The binder covers a mostly β-strand face of a single-stranded DNA-binding protein from Frankiaceae, where exposed aromatic side chains lie among polar and charged ones and loops rich in basic residues line the edges. The binder is a 72-residue helical miniprotein. All structures and effects described here come from computation, and none has been measured in the laboratory.

Target sequence: MHGMIDCTIAGYVSHKVHIGDLRRRSGIWAAIPLGLRLPDRVTSEGVREGKMRYFTVKAYDNLATQVRDASLNIADWLVIRVADIQTNLWTDRENGRPRAGIDIIAASIEFRPDRDRVAHFTAGLTSSR

Starting binder: NDYVSEESARKYNELIDDDDFYDRLEAILERRGVTSPERIADVIYDIFEELGIESSDLYVSIAINVGIEALQ

Structure prediction before any mutation:
């Protein structure tokens, strides 16, 4: 029995989308810098703002074509069904600290979902932490 | 902080939007035999320093991904 990832993320295009051709085979790739703010949390001291999270969403071939054809702009919203999660590690040149980037391999992307659908993903979320 | 100046943001966007950058990055990475995110980051830092782009973790992370795809 194989494992699975059942994960959906919703966020906005934070920076320029990148599209290119694959070099070692016929195909295209897309990389979408995605930002999102996690839901606010209610604490005994009041409301704490949700933290920002940033990802690079990657898509290939047919899905990358959809990204290209969507002509995404900064701030456009996306709902991503996650196929895989990968990390990239490097060292900060200035201070020597380890750094990590989080890559999301997309299984599918819903482009510019309407407001009700975005609200549905964020509605009722609470922090138990 | 993940804040960068407006000028650095503009320079970063111009750099990344340039099709020649993708080809040049690939050529540099191939010439130097660079295949890992750690070593790609070193090339990215050199380029940002040369161009006066503030090297936020976010910008470096995005550019590393461009470099990874340039090698595929």
């Amino acid at each position: 029995m194989h494992g699975m990832i059942d994960c959906t993320i919703a966020g906005y295009v934070s920076h320029k989308v990148h599209i290119g051709d694959l070099r070692r085979r016929s195909g295209i790739w897309a990389a979408i810098p995605l930002g999102l703010r996690l839901p606010d949390r209610v604490t005994s001291e009041g409301v704490r703002e949700g933290k920002m999270r940033y990802f690079t969403v990657k898509a290939y071939d047919n899905l990358a074509t959809q990204v290209r054809d969507a002509s995404l702009n900064i701030a456009d919203w996306l709902v991503i069904r996650v196929a895989d999660i990968q990390t990239n590690l490097w060292t900060d040149r200035e201070n020597g600290r380890p750094r990590a980037g989080i890559d999301i391999i997309a299984a599918s992307i819903e482009f510019r979902p309407d407001r009700d659908r975005v609200a549905h993903f964020t509605a009722g979320l609470t922090s138990s932490r | 902080n993940d804040y960068v100046s407006e000028e650095s943001a503009r320079k970063y966007n111009e750099l990344i939007d340039d099709d020649d950058f993708y080809d040049r990055l690939e050529a540099i990475l191939e010439r130097r035999g660079v295949t890992s995110p750690e070593r790609i980051a070193d090339v990215i830092y050199d380029i940002f320093e040369e161009l006066g782009i503030e090297s936020s973790d976010l910008y470096v992370s995005i550019a590393i991904n461009v470099g990874i795809e340039a090698l595929q």

At the outset, binder helices 3 and 4 enclose target Trp90, and acidic side chains on helix 3 pair with target Arg93. Helix 4 continues across the strands, past target Lys58 and Trp29. Each round mutates the parent, meaning the best design so far, and is compared with it.

Round 1 introduces E49D + V66I + I68K, and predicted affinity is higher. On helix 4, Ile68 only grazed the target, whereas Lys68 forms a hydrogen bond with target Asn88 and a salt bridge with target Asp103, despite lying near the like-charged target Lys58. The larger Ile66 keeps the contact with target His18 and adds Trp29, while Asp49 preserves the salt bridge to target Arg93. Both helix 4 changes plausibly help, and all three mutations are carried forward.

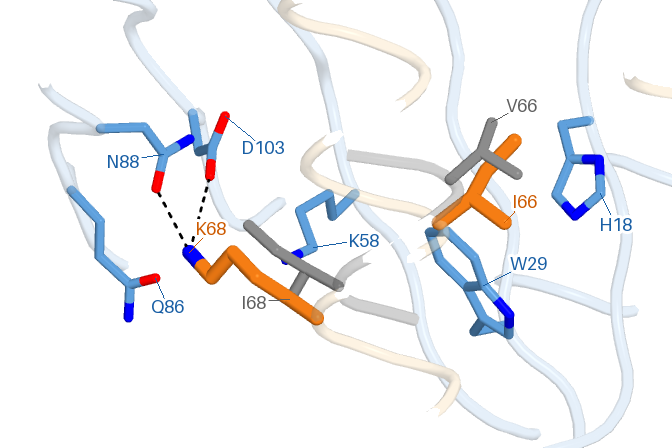
I68K and V66I near target His18, Trp29, Lys58, Asn88 and Asp103, with old side chains gray, new ones orange and target residues blue. In every panel, a dashed line is a polar contact in that particular model; a bond that most other predictions lack is treated as absent in the text.

With Y22Q + Y59L + K68Y in round 2, predicted binding is sharply reduced. Tyr68 cannot supply the lysine's charge, and the bonds to target Asn88 and Asp103 disappear. Gln22 on helix 2 still touches target Arg23 but loses the tyrosine's hydrogen bonds to Asp21 and Trp29, and Leu59 gives up a marginal contact with target His15. The parent stays.

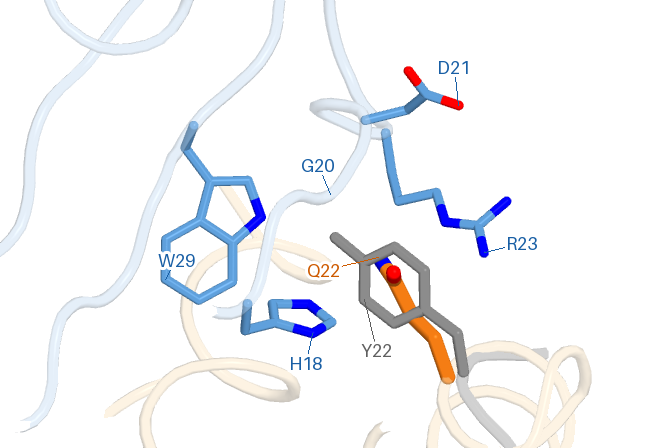
Y22Q beside target His18, Asp21, Arg23 and Trp29.

Round 3 tests Y22Q + N65D and leaves predicted binding essentially unchanged. This time Gln22 retains the tyrosine's contacts, suggesting that it was not the main problem in round 2. On helix 4, Asn65 hydrogen-bonded to both target Lys58 and Asp103. Asp65 gains a salt bridge with the lysine but faces a like charge in the aspartate, and these effects may cancel. Neither mutation is kept.

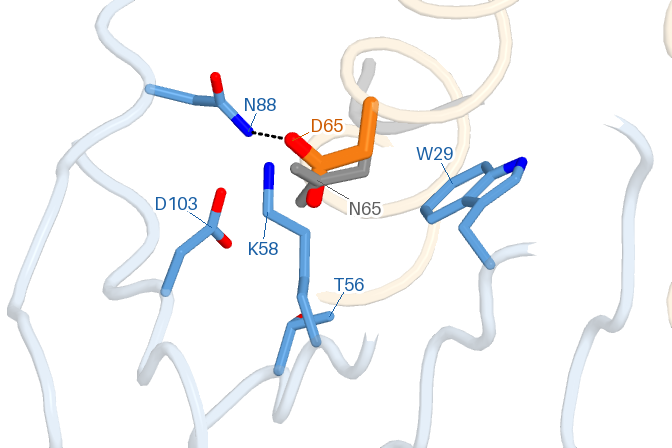
N65D among target Trp29, Lys58, Asn88 and Asp103.

In round 4, D46W + I66L lowers predicted affinity. Asp46 on helix 3 formed a salt bridge with target Arg93, and the tryptophan finds no lasting partner. Since Leu66 touches target His18 and Trp29 just as isoleucine did, the lost charge pair is the likelier cause.

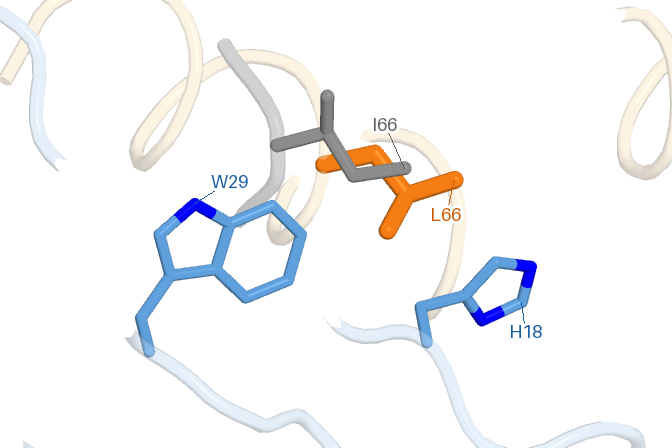
I66L against target His18 and Trp29.

The modelled interface deteriorates with V60M + S61V + Q72E in round 5. Binder positions 60 and 61 still lie against target Trp90, and the terminal residue keeps its backbone hydrogen bond to target Arg24, so the mutated positions offer no clear explanation. Nearby, binder Pro37 and Glu38 lose contacts with target Asn88, Trp90 and Thr91, perhaps because the bulkier side chains displace helix 3.

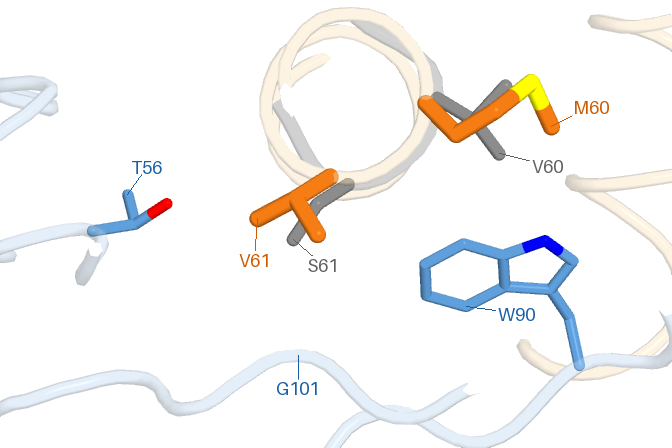
S61V and V60M near target Thr56, Trp90 and Gly101.

Round 6 brings D42Q + L58S, and predicted binding is improved. Asp42 on helix 3 bonded to target Arg93 only through a backbone hydrogen bond. The longer Gln42 keeps that and adds hydrogen bonds to Arg93 and to the backbone of target Thr91, with which binder Glu38 also engages more closely. Ser58 still touches target His15 but no longer Tyr54, so the glutamine seems the more likely source of the gain. This design becomes the parent.

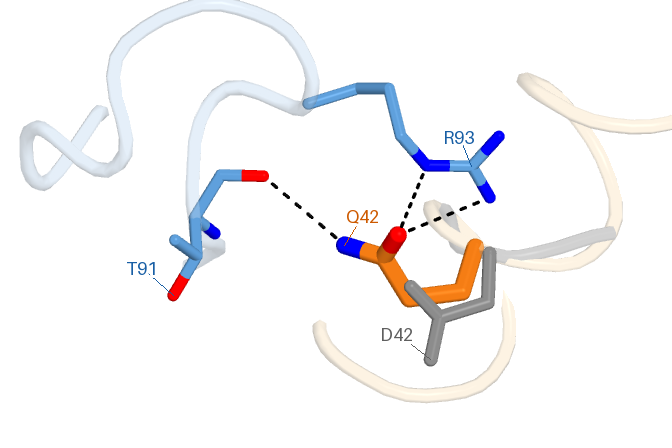
D42Q beside target Thr91 and Arg93.

For P37K + I66V in round 7, predicted affinity is lower. Lys37 keeps the contact with target Asn88 and adds a hydrogen bond to the backbone of Thr87, but its binder neighbour Glu38 loses the backbone pairing with target Leu89. Proline's rigid ring may help to position the start of helix 3. Val66 still reaches target His18 and Trp29, though with a smaller side chain.

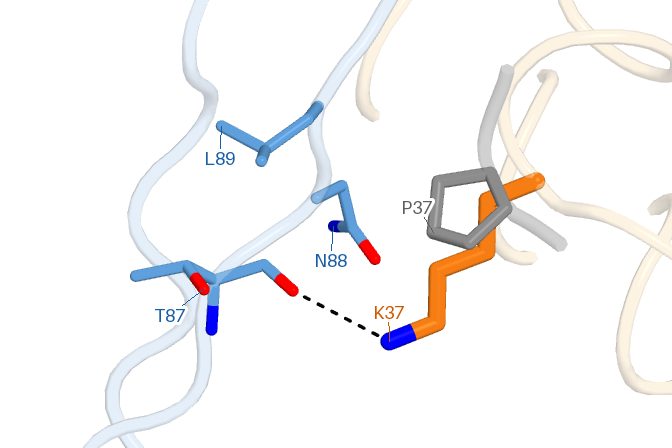
P37K next to target Thr87, Asn88 and Leu89.

Round 8, D23A + P37N + L71N, causes a large drop in predicted affinity. Ala23 on helix 2 cannot maintain the salt bridge with target Arg23. Asn37 only skims the strand where proline rested against target Asn88, and the backbone bond from binder Glu38 to target Leu89 is lost again. Binder position 71 is peripheral before and after, so the damage probably comes from the other two sites.

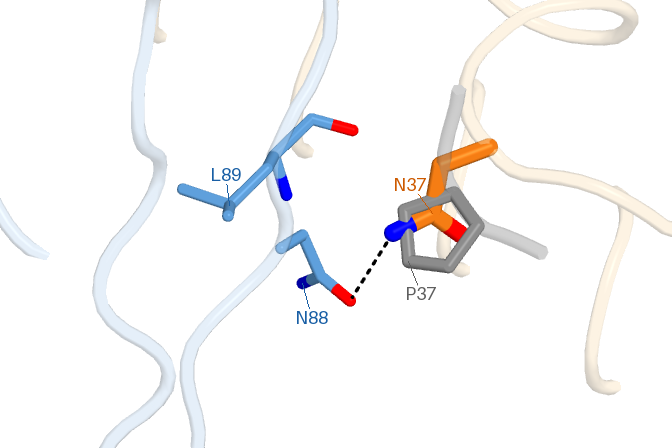
P37N near target Asn88 and Leu89.

In round 9, E38D + S61N + A70L improves the modelled interface. Ser61 on helix 4 made only faint contact, while Asn61 hydrogen-bonds to target Thr56, Asn88 and Asp103 and rests against Trp90 and Gly101. An amide can both donate and accept hydrogen bonds, which suits this polar patch. Asp38 preserves the bonds to target Leu89 and Thr91, and Leu70 gains a backbone hydrogen bond with target Arg23. Asn61 shows the greatest change in contacts, although its effect is not isolated. All three mutations pass into the parent.

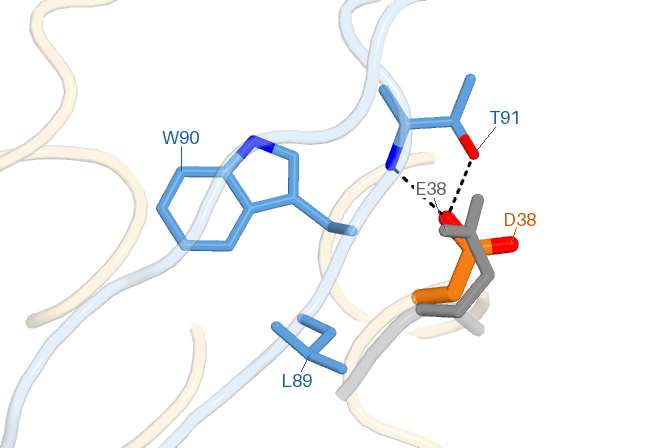
E38D alongside target Leu89, Trp90 and Thr91.

Round 10 tries V4K + Y45I, and predicted binding is greatly reduced. Tyr45 on helix 3 hydrogen-bonded to target Trp90 and lay against Trp90, Asp92 and Arg93. Isoleucine, lacking both the broad ring and the hydroxyl, touches only Arg93. Near the binder's N terminus, Lys4 loses a slight contact with target His15, and Asp2 loses its backbone hydrogen bond to that residue.

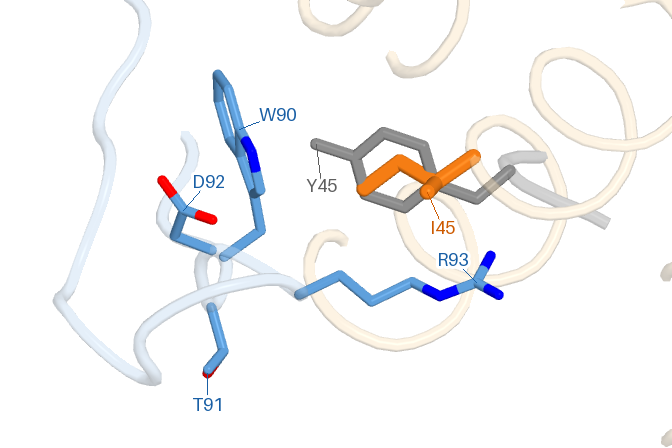
Y45I facing target Trp90, Asp92 and Arg93.

After D2N + I64Q + I66Y in round 11, predicted affinity is much lower. Gln64 keeps the contact with target Asn88 but loses Trp90, removing nonpolar cover from the indole ring. Asn2 still touches target Tyr54 but lacks the aspartate's hydrogen bonds to His15. Tyr66 adds a hydrogen bond to target His18, yet any benefit from it is outweighed.

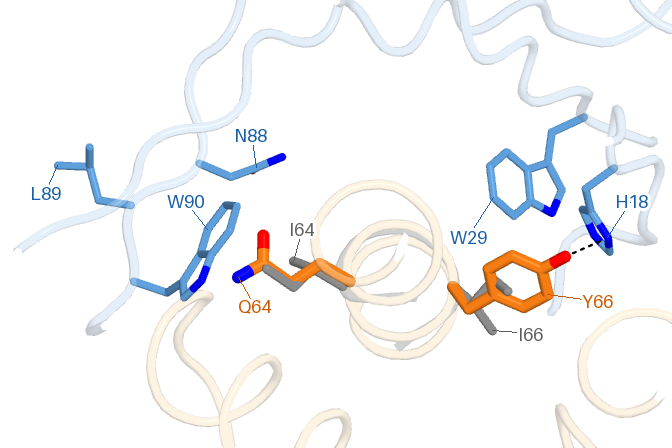
I66Y and I64Q with target His18, Trp29, Asn88 and Trp90.

Round 12 combines Y45I + D57Q + L70K, and the modelled interface deteriorates. Ile45 again touches only target Arg93. On helix 4, Gln57 trades the salt bridge with target Arg99 for hydrogen bonds to Arg99 and the backbone of Ala100, while Lys70 keeps the backbone bond to target Arg23. A second decline with different companion mutations points toward the loss of binder Tyr45.

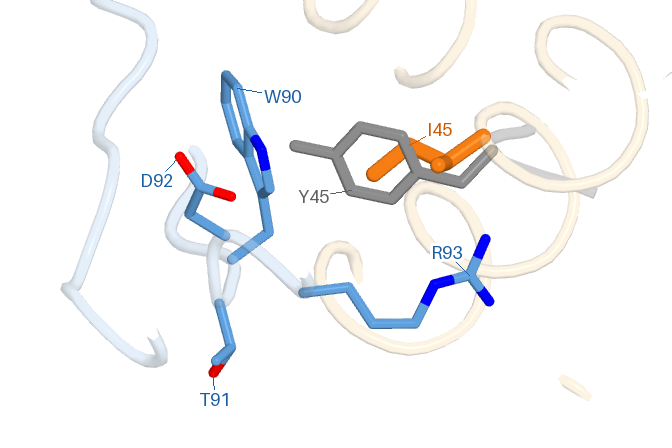
Y45I near target Trp90, Thr91, Asp92 and Arg93.

P37A + V60Y + L70F reduces predicted binding in round 13. Ala37 no longer reaches target Asn88, and binder Asp38 loses its backbone pairing with target Leu89, as position 38 did with the other proline replacements. Tyr60 on the binder touches target Trp90 as valine did, with no new partner for its extra bulk. Phe70 leans on target Arg23 but loses the backbone hydrogen bond.

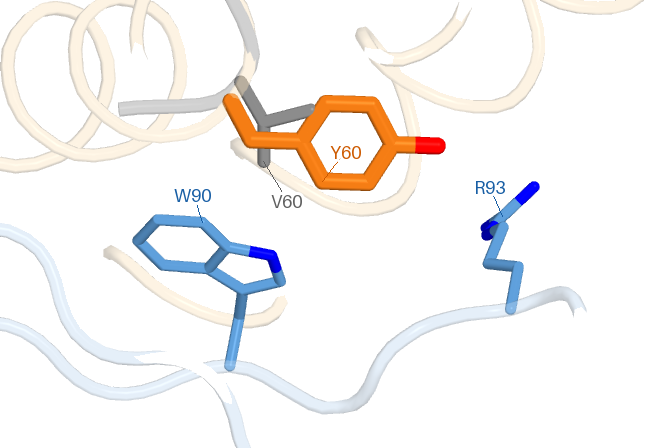
V60Y beside target Trp90 and Arg93.

In round 14, D38Y + E69D lowers predicted affinity markedly. Asp38 tied the start of helix 3 to target Leu89, Trp90 and Thr91, whereas the bulky tyrosine merely brushes Leu89. On helix 4, Glu69 lay against target Trp29 and hydrogen-bonded to target Tyr60. The shorter Asp69 does neither and touches target Leu22 instead, suggesting that reach matters here, since the charge is the same.

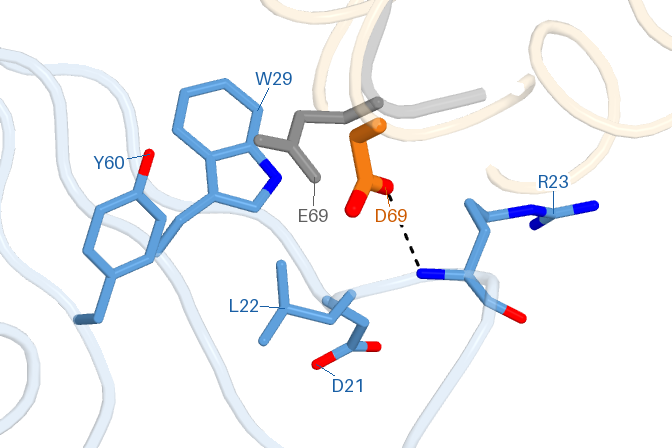
E69D among target Leu22, Arg23, Trp29 and Tyr60.

Predicted binding is reduced by A41L + Q42M + Q72H in round 15. Met42 has no amide and loses the glutamine's hydrogen bonds with target Thr91 and Arg93. Leu41 still meets target Trp90 but may crowd it, as binder Pro37 and Asp38 lose contacts along the same strand. His72 lets go of target Arg24.

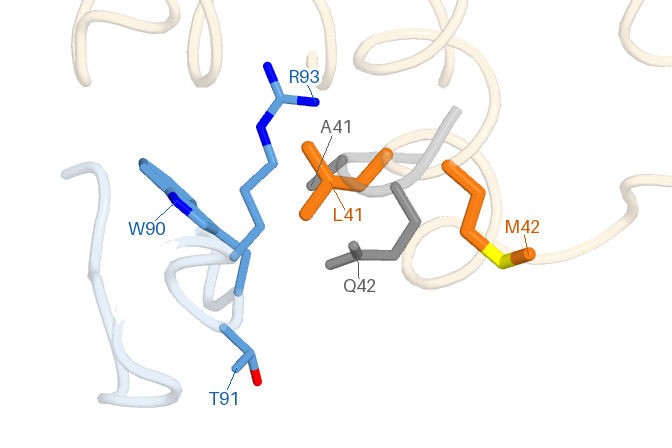
A41L and Q42M against target Trp90, Thr91 and Arg93.

Round 16 applies Y45H + S56Q, and predicted affinity falls. Although histidine is aromatic and can form hydrogen bonds, His45 contacts only target Arg93, apparently lacking the reach of tyrosine toward Trp90. Gln56, in the loop before helix 4, gains a hydrogen bond to target His15, but binder Asp2 loses its backbone bond and close contact with that residue.

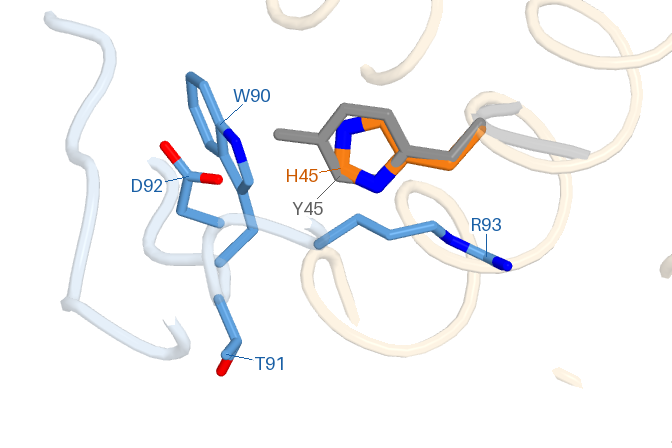
Y45H beside target Trp90, Asp92 and Arg93.

With V4M + D17Y + K68R in round 17, the modelled interface deteriorates. Tyr17 on helix 1 replaces a salt bridge to target Lys16 with simple contact and a hydrogen bond to the backbone of target Val17. Arg68 retains the hydrogen bond to target Asn88, and Met4 makes no lasting contact. The missing charge pair is a plausible cause.

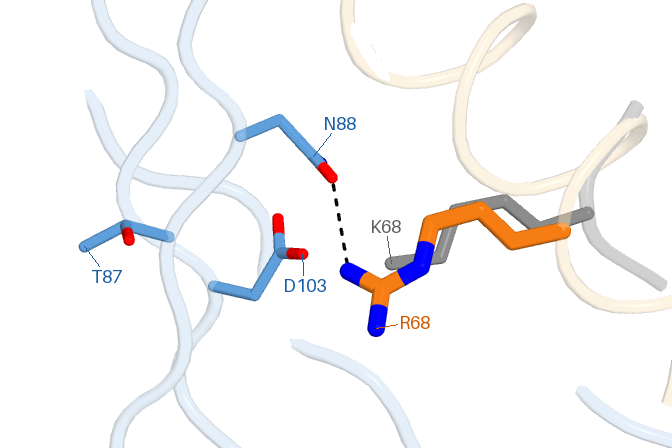
K68R near target Thr87, Asn88 and Asp103.

Round 18 introduces A41S + D46F, and predicted binding is severely reduced. The variant cannot be placed reliably on the target, so its contacts are unknown. In the parent, Ala41 sits against target Trp90 and Asp46 pairs with target Arg93. A hydroxyl in that nonpolar contact and the removal of the charge could together undermine the hold of helix 3.

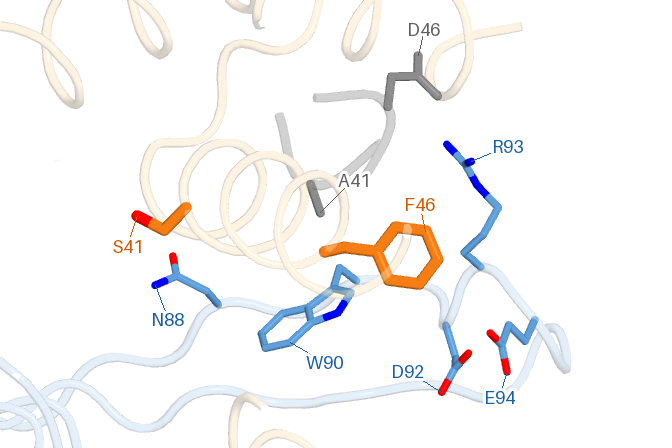
A41S and D46F laid onto the parent's pose, near target Asn88, Trp90, Asp92 and Arg93.

In round 19, E26N + V60I + Q72R leaves predicted affinity about the same. Asn26 on helix 2 gives up the salt bridge to target Arg23, Ile60 maintains the contact with target Trp90, and Arg72 makes a backbone hydrogen bond with target Arg24, which glutamine simply touched. The changes may be individually minor or may offset each other. The parent is retained.

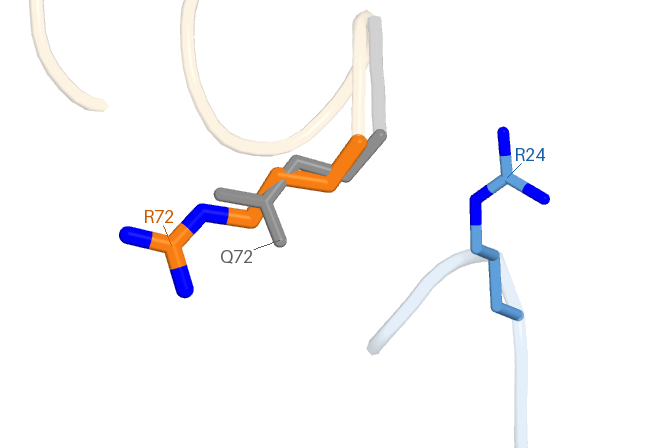
Q72R beside target Arg24.

The best design is the one from round 9, carrying E38D + D42Q + E49D + L58S + S61N + V66I + I68K + A70L. Its interface is modelled with confidence, and its predicted affinity is much higher than that of the starting binder.

Final binder: NDYVSEESARKYNELIDDDDFYDRLEAILERRGVTSPDRIAQVIYDIFDELGIESSDSYVNIAINIGKELLQ

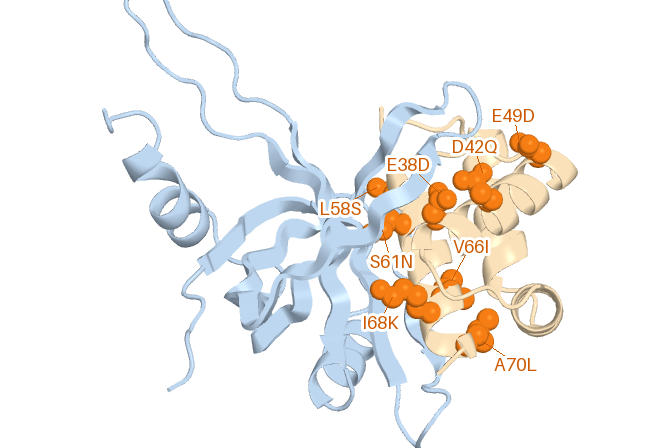
The whole final complex, with the target pale blue, the binder pale orange and the side chains that differ from the start as orange spheres.

The predictions favor a binder that surrounds target Trp90 with a small Ala41, aliphatic residues at 60 and 64, and the ring and hydroxyl of Tyr45. Beside this core, they favor Pro37 followed by an acidic residue at 38 to hold the strand at target Leu89 and Thr91, and glutamine at 42 to bond with Thr91 and Arg93. Acidic binder residues at 46, 49, 57 and 17 complement the target's Arg93, Arg99 and Lys16.

Along helix 4, the preferred design meets the target's polar patch around Thr56, Asn88 and Asp103 with Asn61, Asn65 and Lys68, and meets target Trp29 with Ile66 and the long side chain of Glu69. Most mutations were tested in groups, so these preferences remain inferences. The predictions argue against replacing binder Pro37 or Tyr45, putting aromatic bulk at 38, 46 or 68, shortening Glu69, and making the nonpolar contacts around target Trp90 more polar or much bulkier.